User: The target is the REDY-like protein HapK from Pseudonocardia.

Target sequence: MTYRVFFLNKLRPGVDPADYEAWIRRSDYPIVRSSPGIVSYDVTRIEGTLDEEGTPSVNYLEVIEVTDIDAYRATAKTPEFVKLLAEWGTYVELDEALHGGVIE

Starting nanobody, numbered sequentially along the chain: EVQLLESGGGEVQPGGSLRLSCAASGFSLEDSIDSWYRQAPGKQREWVSVIHDEDITDYAESVKGRFTISRDNAKNTLYLQMSSLRAEDTAVYYCARISLYESSERFMSWGQGTLVTVKP

In silico complex, binder last:
């Protein structure tokens, strides 16, 4: 079964998106994608609303495919992942974190 | 409601020491991953230290050996003991907590900050 965790993030004021995205490539992707229980991980830059009339309420969507939610939580507690989360908190703040299974 | 309140900032001479406190309410620190960050004027907020829910600690290279993070679960308070302070340590210091079983604002919470000034 395909199971996912979603993070909807706002870029912190004064953070250059290019700096955050460089950190994603250099540190975030290598650590998360190699962690136990993580099947895949992608971060999308949100560029606009479909009606093009408003400002998106978030700036990035993270989608993590996991073996199960408990495996995600176990891997997220490891020292290397916790340090990654602390670094992540310097770039973005979380609007909402969600999880669920894909309807087939 | 989750709240974090920093205190203990102030002016200090180079080489001096300060202890920062972060009083937490609305959650238990022993069930979270807790961190200190700092932000100097005109700079991005940077990570300083973390204490895991298993009491394992880690530090930014720039403060390693000079700063010690700890917590007192009975008082629900996070601490940062700072020693051998330098001018580059001047910043507003924030505590933060991460709760892996929470969503939205409760996943990661910040305090309001306390100013540390190391005089030239």
């Amino acid at each position: 079964m395909t199971y996912r965790v979603f993070f909807l993030n706002k870029l912190r004021p004064g953070v250059d998106p290019a700096d955050y995205e460089a950190w994603i490539r250099r540190s975030d992707y290598p650590i998360v994608r190699s962690s136990p229980g993580i099947v895949s991980y992608d971060v999308t830059r949100i560029e606009g609303t479909l009606d093009e009339e408003g400002t998106p309420s978030v700036n990035y969507l993270e989608v993590i495919e996991v073996t199960d939610i408990d495996a995600y939580r176990a891997t997220a507690k490891t020292p290397e992942f916790v340090k990654l989360l602390a670094e992540w908190g310097t770039y973005v703040e979380l609007d909402e974190a969600l999880h669920g299974g894909v309807i087939e | 409601e989750v709240q974090l309140l920093e205190s203990g900032g102030g002016e200090v001479q180079p080489g001096g020491s300060l202890r920062l406190s972060c009083a937490a309410s609305g959650f238990s620190l022993e069930d979270s991953i807790d961190s200190w960050y700092r932000q100097a004027p005109g700079k991005q907020r940077e990570w300083v230290s973390v204490i895991h829910d298993e009491d394992i600690t880690d530090y930014a290279e720039s403060v390693k050996g000079r700063f010690t993070i700890s917590r007192d679960n009975a008082k629900n308070t996070l601490y940062l003991q700072m020693s051998s302070l330098r001018a580059e340590d001047t910043a507003v210091y924030y505590c933060a907590r991460i709760s892996l079983y929470e969503s939205s604002e409760r996943f990661m919470s910040w305090g309001q900050g306390t100013l540390v000034t190391v005089k030239p």

Model: All structures and binding effects here are computed predictions that only experiments could confirm.

User: What does Y101F+F107L do to the binder?

Model: Tyr101 touches target Arg73, and Phe107 lies against target Phe7, Trp88 and Leu94. Predicted affinity is about the same, so the starting nanobody remains the template, the best design so far. Phe101 only grazes Arg73 and Leu107 has no lasting contact, but new packing against target Pro79 and Ala86 may compensate.

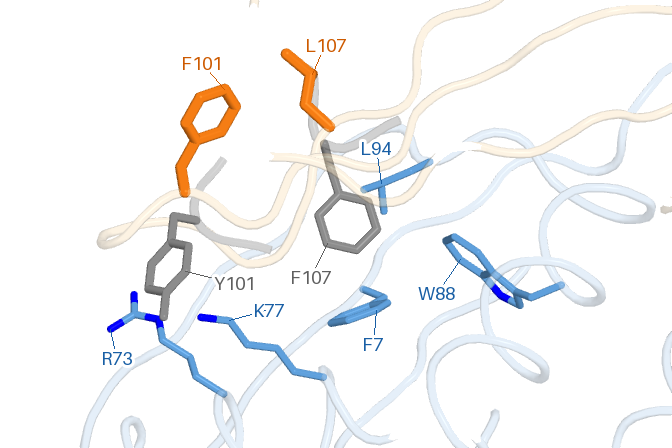
Y101F+F107L near target Phe7, Arg73, Trp88 and Leu94, with old side chains gray, new ones orange and target residues blue. Here and below, any dashes link polar atoms that lie close in one sampled model; some don't hold up in repeat predictions, and the text doesn't count them.

User: What about Y101W?

Model: Tyr101 rests on target Arg73. The replacement performs much like the template in silico. Trp101 meets the same arginine, suggesting that the larger ring adds little.

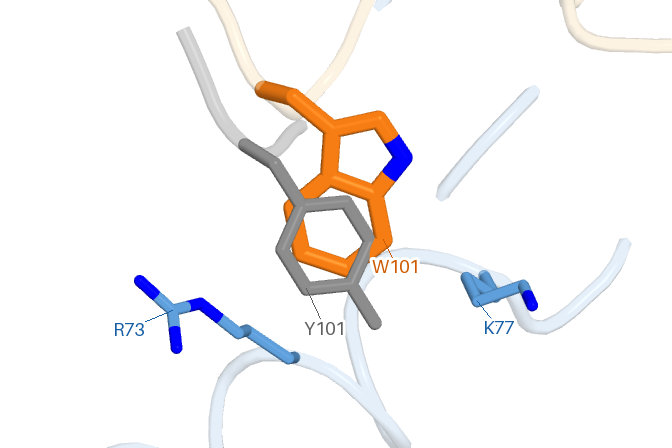
Y101W beside target Arg73 and Lys77.

User: And I33N, in CDR1?

Model: Ile33 touches target Val82. Expected affinity hardly changes. Asn33 keeps that contact, and gains elsewhere may balance losses that include binder Asp53's salt bridge to target Lys77.

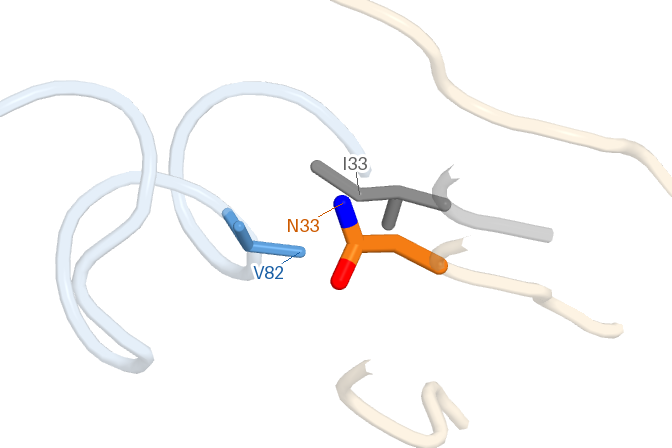
I33N beside target Val82.

User: What happens with S103A?

Model: Ser103, in CDR3, hydrogen-bonds to the backbone of target Ala97. Predicted binding stays about level. Alanine lacks the hydroxyl and loses contact, so the bond may be worth little, or be offset by new packing elsewhere.

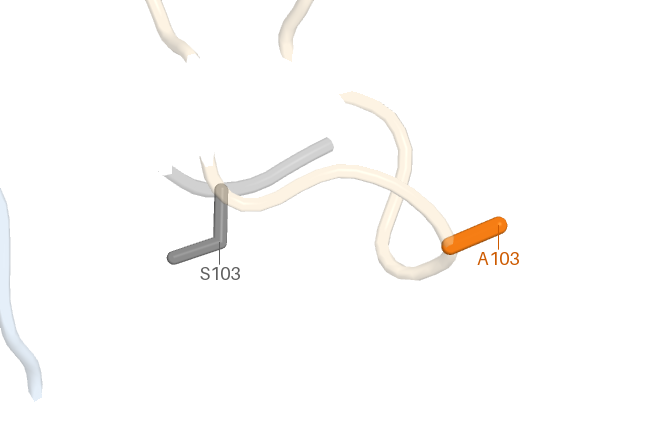
S103A, with the old binder superimposed on the new pose.

User: How about L100W+Y101Q?

Model: Leu100 touches target Ala76 and Lys77, and Tyr101 touches target Arg73. The design roughly matches the template in silico. Trp100 keeps leucine's partners and adds target Leu85 and Arg73, with a backbone hydrogen bond to the latter. Gln101 disengages, possibly cancelling that gain.

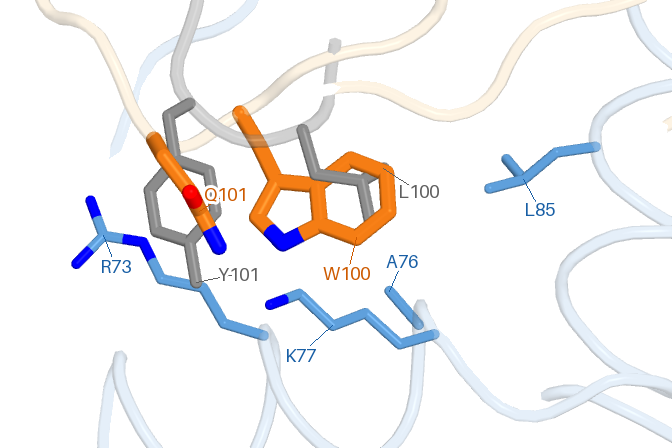
L100W+Y101Q near target Arg73, Ala76, Lys77 and Leu85.

User: What does I33Y+M108A do?

Model: Ile33 contacts target Val82, while Met108 in CDR3 contacts target Trp88 and Gly89. The pair is predicted to weaken binding. No reliable pose emerges, so contacts cannot explain the loss or assign it to either replacement.

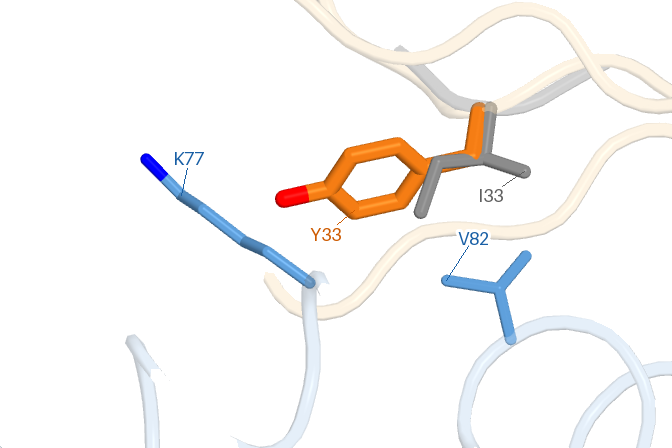
I33Y near target Lys77 and Val82.

User: And D53T+R106P?

Model: Asp53 in CDR2 forms a salt bridge with target Lys77, while Arg106 in CDR3 has no regular partner. Expected affinity is essentially unchanged. Neither new residue holds onto the target, suggesting that the bridge is dispensable.

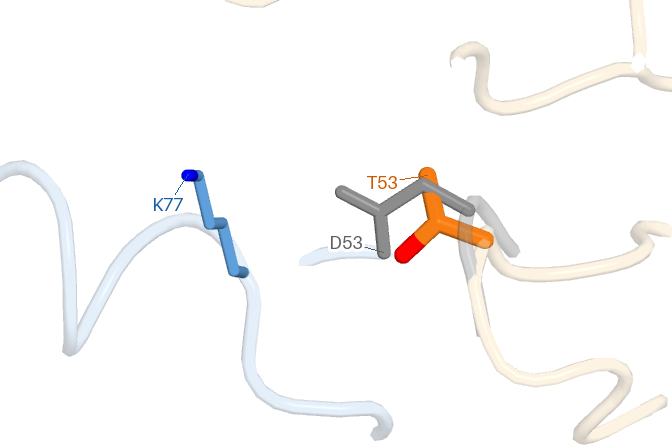
D53T beside target Lys77.

User: What about F107L alone?

Model: Phe107 sits against target Phe7, Trp88 and Leu94. This replacement is expected to enhance affinity, and the design becomes the template. Leu107 touches target Leu94 and Ala97, and the pose shifts. Binder Ile33 reaches target Leu85, binder Val50 meets target Ala86, and binder Gln44 hydrogen-bonds to the backbone of target Gly14, although the Lys77 salt bridge goes. The benefit may come from this repositioning more than from leucine's own packing.

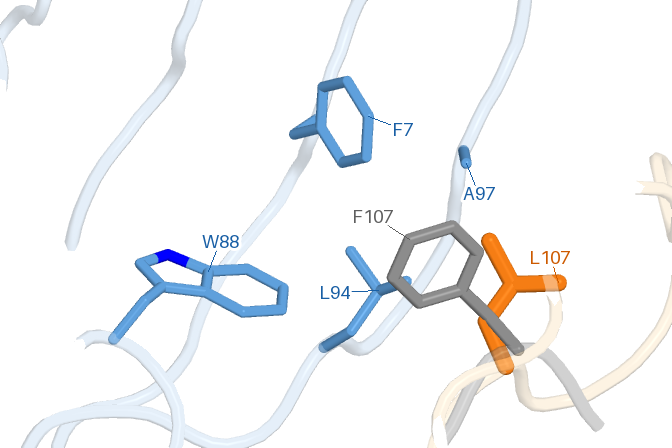
F107L among target Phe7, Trp88, Leu94 and Ala97.

User: How does S35T+D58F fare?

Model: Ser35 in CDR1 skims target Ala86, and Asp58 in CDR2 touches target Lys83. The design outperforms the template in silico, so both replacements carry forward. Thr35 still only skims Ala86, while Phe58 spans target Pro79 and Lys83. A ring plausibly suits proline and lysine's hydrocarbon stem, though neither replacement is tested alone.

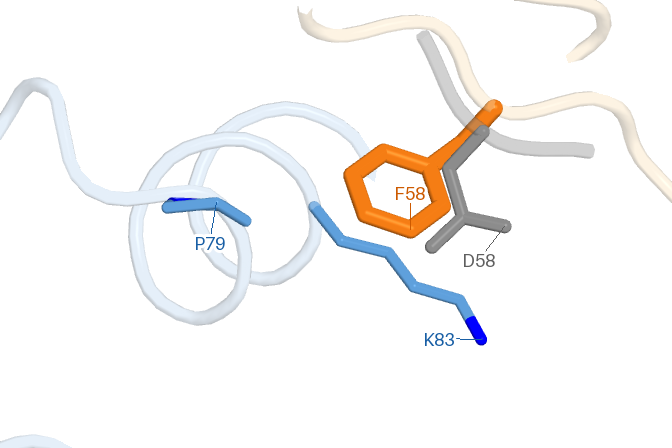
D58F beside target Pro79 and Lys83.

User: What about I33L+M108D?

Model: Ile33 touches target Val82, and Met108 now lies against target Trp88 and Leu94. The pair is expected to reduce affinity sharply. Leu33 adds target Leu85, while Asp108 hydrogen-bonds to the Leu94 backbone but leaves Trp88. Placing a charge on this nonpolar surface may be costly, though Leu33 could share the blame.

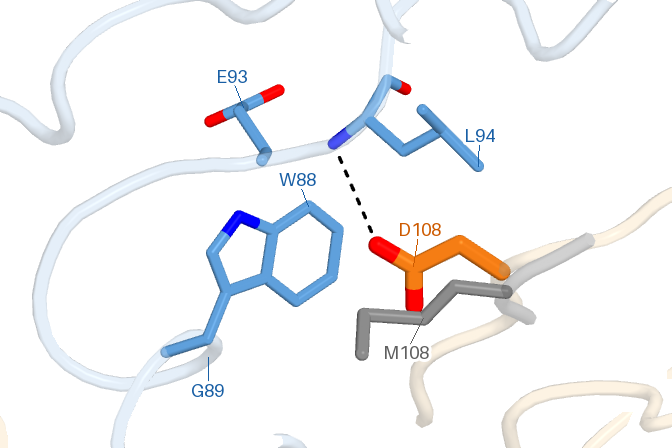
M108D near target Trp88, Gly89, Glu93 and Leu94.

User: And F58Y+L107K?

Model: Phe58 covers target Pro79 and Lys83, and Leu107 meets target Leu94 and Ala97. The design underperforms in silico. Tyr58 keeps its partners and hydrogen-bonds to the Pro79 backbone, but Lys107 only brushes Leu94. Lost nonpolar packing may outweigh the gains, which include a salt bridge from binder Arg106 to target Glu62.

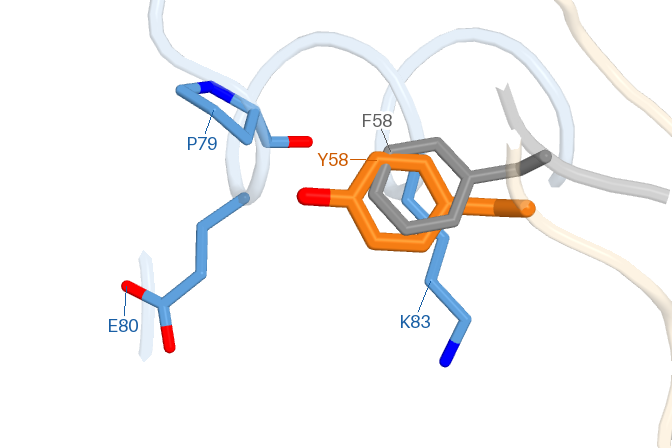
F58Y beside target Pro79, Glu80 and Lys83.

User: What does I33L+L100Q do?

Model: Ile33 contacts target Val82, while Leu100 touches target Ala76 and makes a backbone hydrogen bond to target Arg73. The pair is predicted to weaken binding greatly. Leu33 again adds target Leu85, but Gln100 loses both of leucine's contacts and scarcely reaches Leu85. That may loosen CDR3, although Leu33, now present in two large losses, is also suspect.

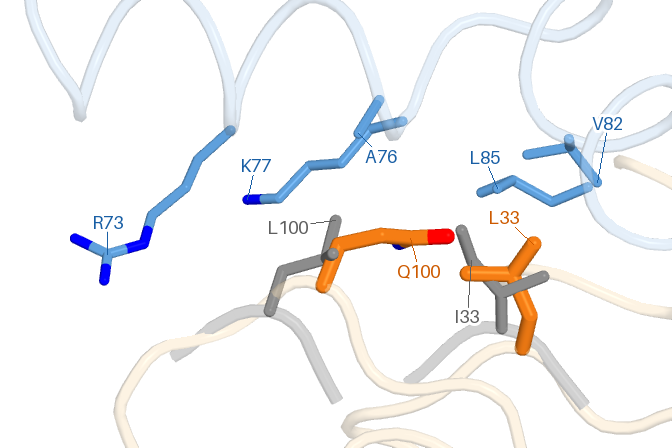
I33L+L100Q near target Arg73, Ala76, Val82 and Leu85.

User: How about D55A+L107W?

Model: Asp55 in CDR2 has no regular partner, and Leu107 touches target Leu94 and Ala97. The pair is predicted to strengthen binding greatly, making this the template. Trp107 keeps both contacts and adds target Phe7 and Trp88, while binder Asp31 gains a salt bridge to target Lys77. The broad indole probably fills this aromatic patch better. Ala55 stays disengaged, though it could contribute indirectly.

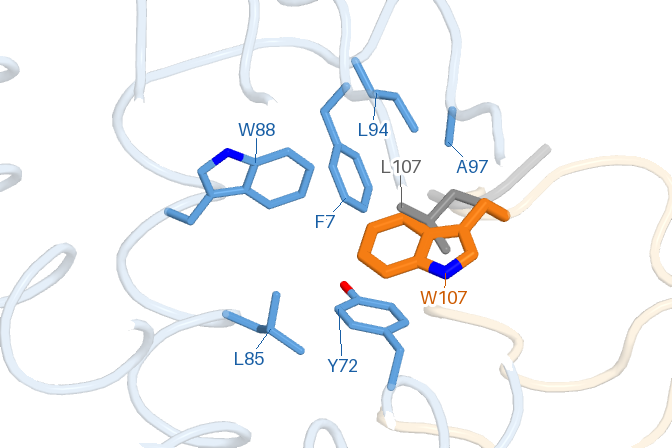
L107W among target Phe7, Trp88, Leu94 and Ala97.

User: What happens with Y101F+W107L?

Model: Tyr101 now has no lasting contact, while Trp107 spans target Phe7, Trp88, Leu94 and Ala97. The design underperforms by a wide margin in silico. Phe101 reaches target Arg73 and Lys77, but Leu107 gives up Phe7 and Trp88, and binder Asp31 loses its salt bridge. Removing the indole is the likeliest cause.

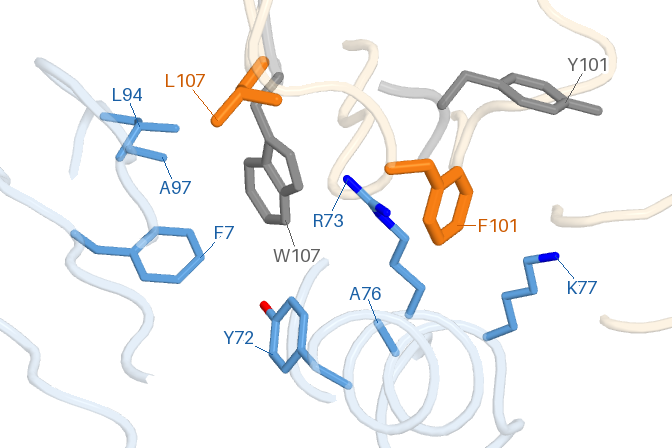
Y101F+W107L near target Phe7, Arg73, Lys77, Leu94 and Ala97.

User: And F58L?

Model: Phe58 lies across target Pro79 and Lys83. Predicted affinity is about the same, and the template keeps phenylalanine. Leu58 touches only Lys83, so neither the ring nor its Pro79 contact seems essential.

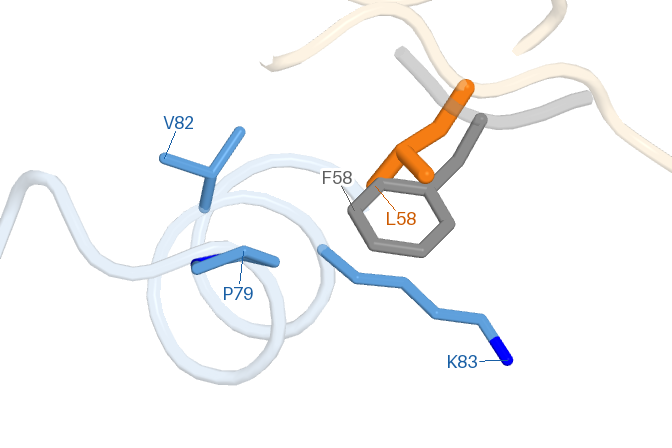
F58L near target Pro79, Val82 and Lys83.

User: What does I56V+I98E do?

Model: Ile56 in CDR2 touches target Pro79 and Val82, and Ile98 in CDR3 touches target Leu85. The pair is expected to reduce affinity substantially. Both new residues keep those partners, so contacts explain little. Burying glutamate's charge against leucine is a plausible cost, though the smaller Val56 may contribute.

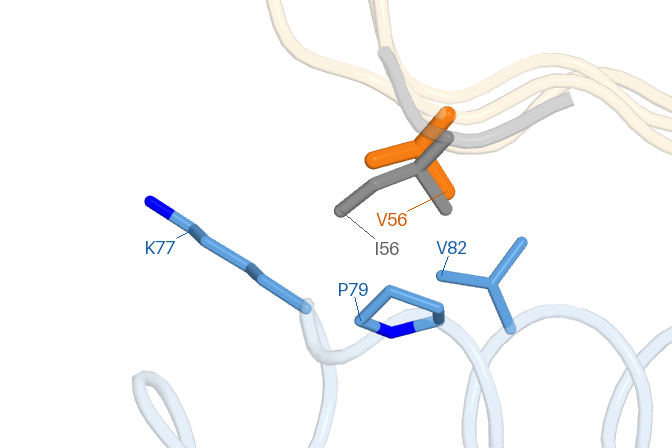
I56V near target Lys77, Pro79 and Val82.

User: What about H52L+W107L?

Model: His52 in CDR2 touches target Lys77, and Trp107 covers target Phe7, Trp88, Leu94 and Ala97. The pair is predicted to weaken binding. Leu52 adds target Val82, but Leu107 keeps only Phe7 and Leu94, and binder Asp31's salt bridge disappears. Again, leucine probably underfills the patch.

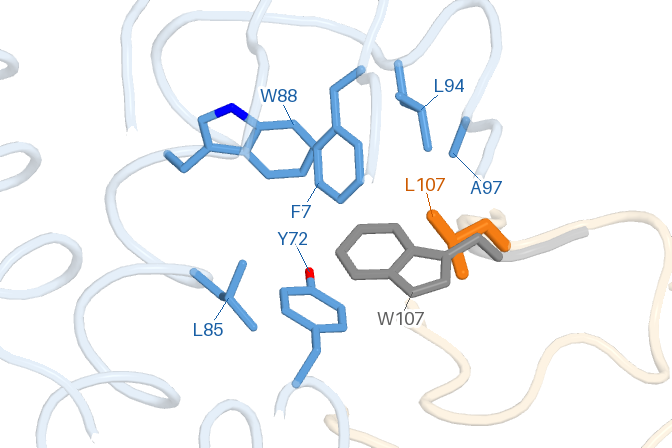
W107L among target Phe7, Trp88, Leu94 and Ala97.

User: Which design is best overall?

Model: The one carrying S35T+D55A+D58F+F107W, which far outperforms the start in silico and has a confidently predicted interface.

Its sequence: EVQLLESGGGEVQPGGSLRLSCAASGFSLEDSIDTWYRQAPGKQREWVSVIHDEAITFYAESVKGRFTISRDNAKNTLYLQMSSLRAEDTAVYYCARISLYESSERWMSWGQGTLVTVKP

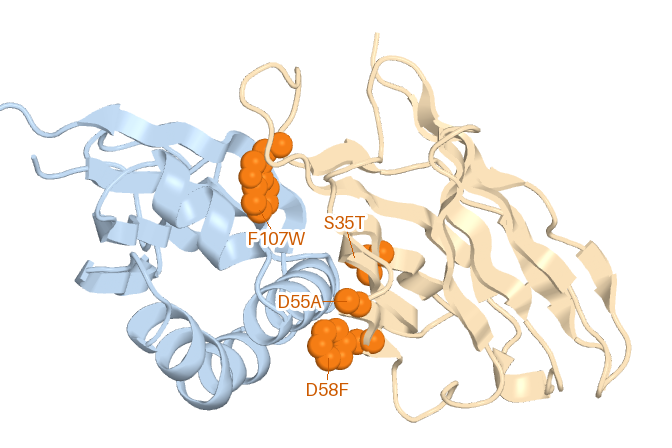
The whole complex, with the target pale blue, the binder pale orange and side chains that differ from the start as orange spheres.

User: What does this target want from a binder?

Model: The predictions favor mostly nonpolar packing, most clearly tryptophan at binder position 107 against target Phe7, Trp88, Leu94 and Ala97. Size alone is not the rule, since leucine there outperforms phenylalanine in silico with a shifted pose.

Along the target's helical surface from Pro79 to Thr90, they favor binder Ile33, Ile56 and Ile98, with phenylalanine or leucine at 58. Binder Tyr37, Trp47 and Val50 also cover this surface but are never varied. Binder Leu100, by target Arg73 and Lys77, and binder Met108, on target Trp88, look worth keeping, while positions 53, 101, 103 and 106 appear tolerant in the starting nanobody.

The predictions disfavor shrinking Trp107, and designs with glutamate at 98, lysine at 107, aspartate or alanine at 108, glutamine at 100, or leucine or tyrosine at 33. All these warnings come from paired replacements, but together they suggest keeping the target's nonpolar patches filled and free of charge, even where a polar residue offers an extra hydrogen bond.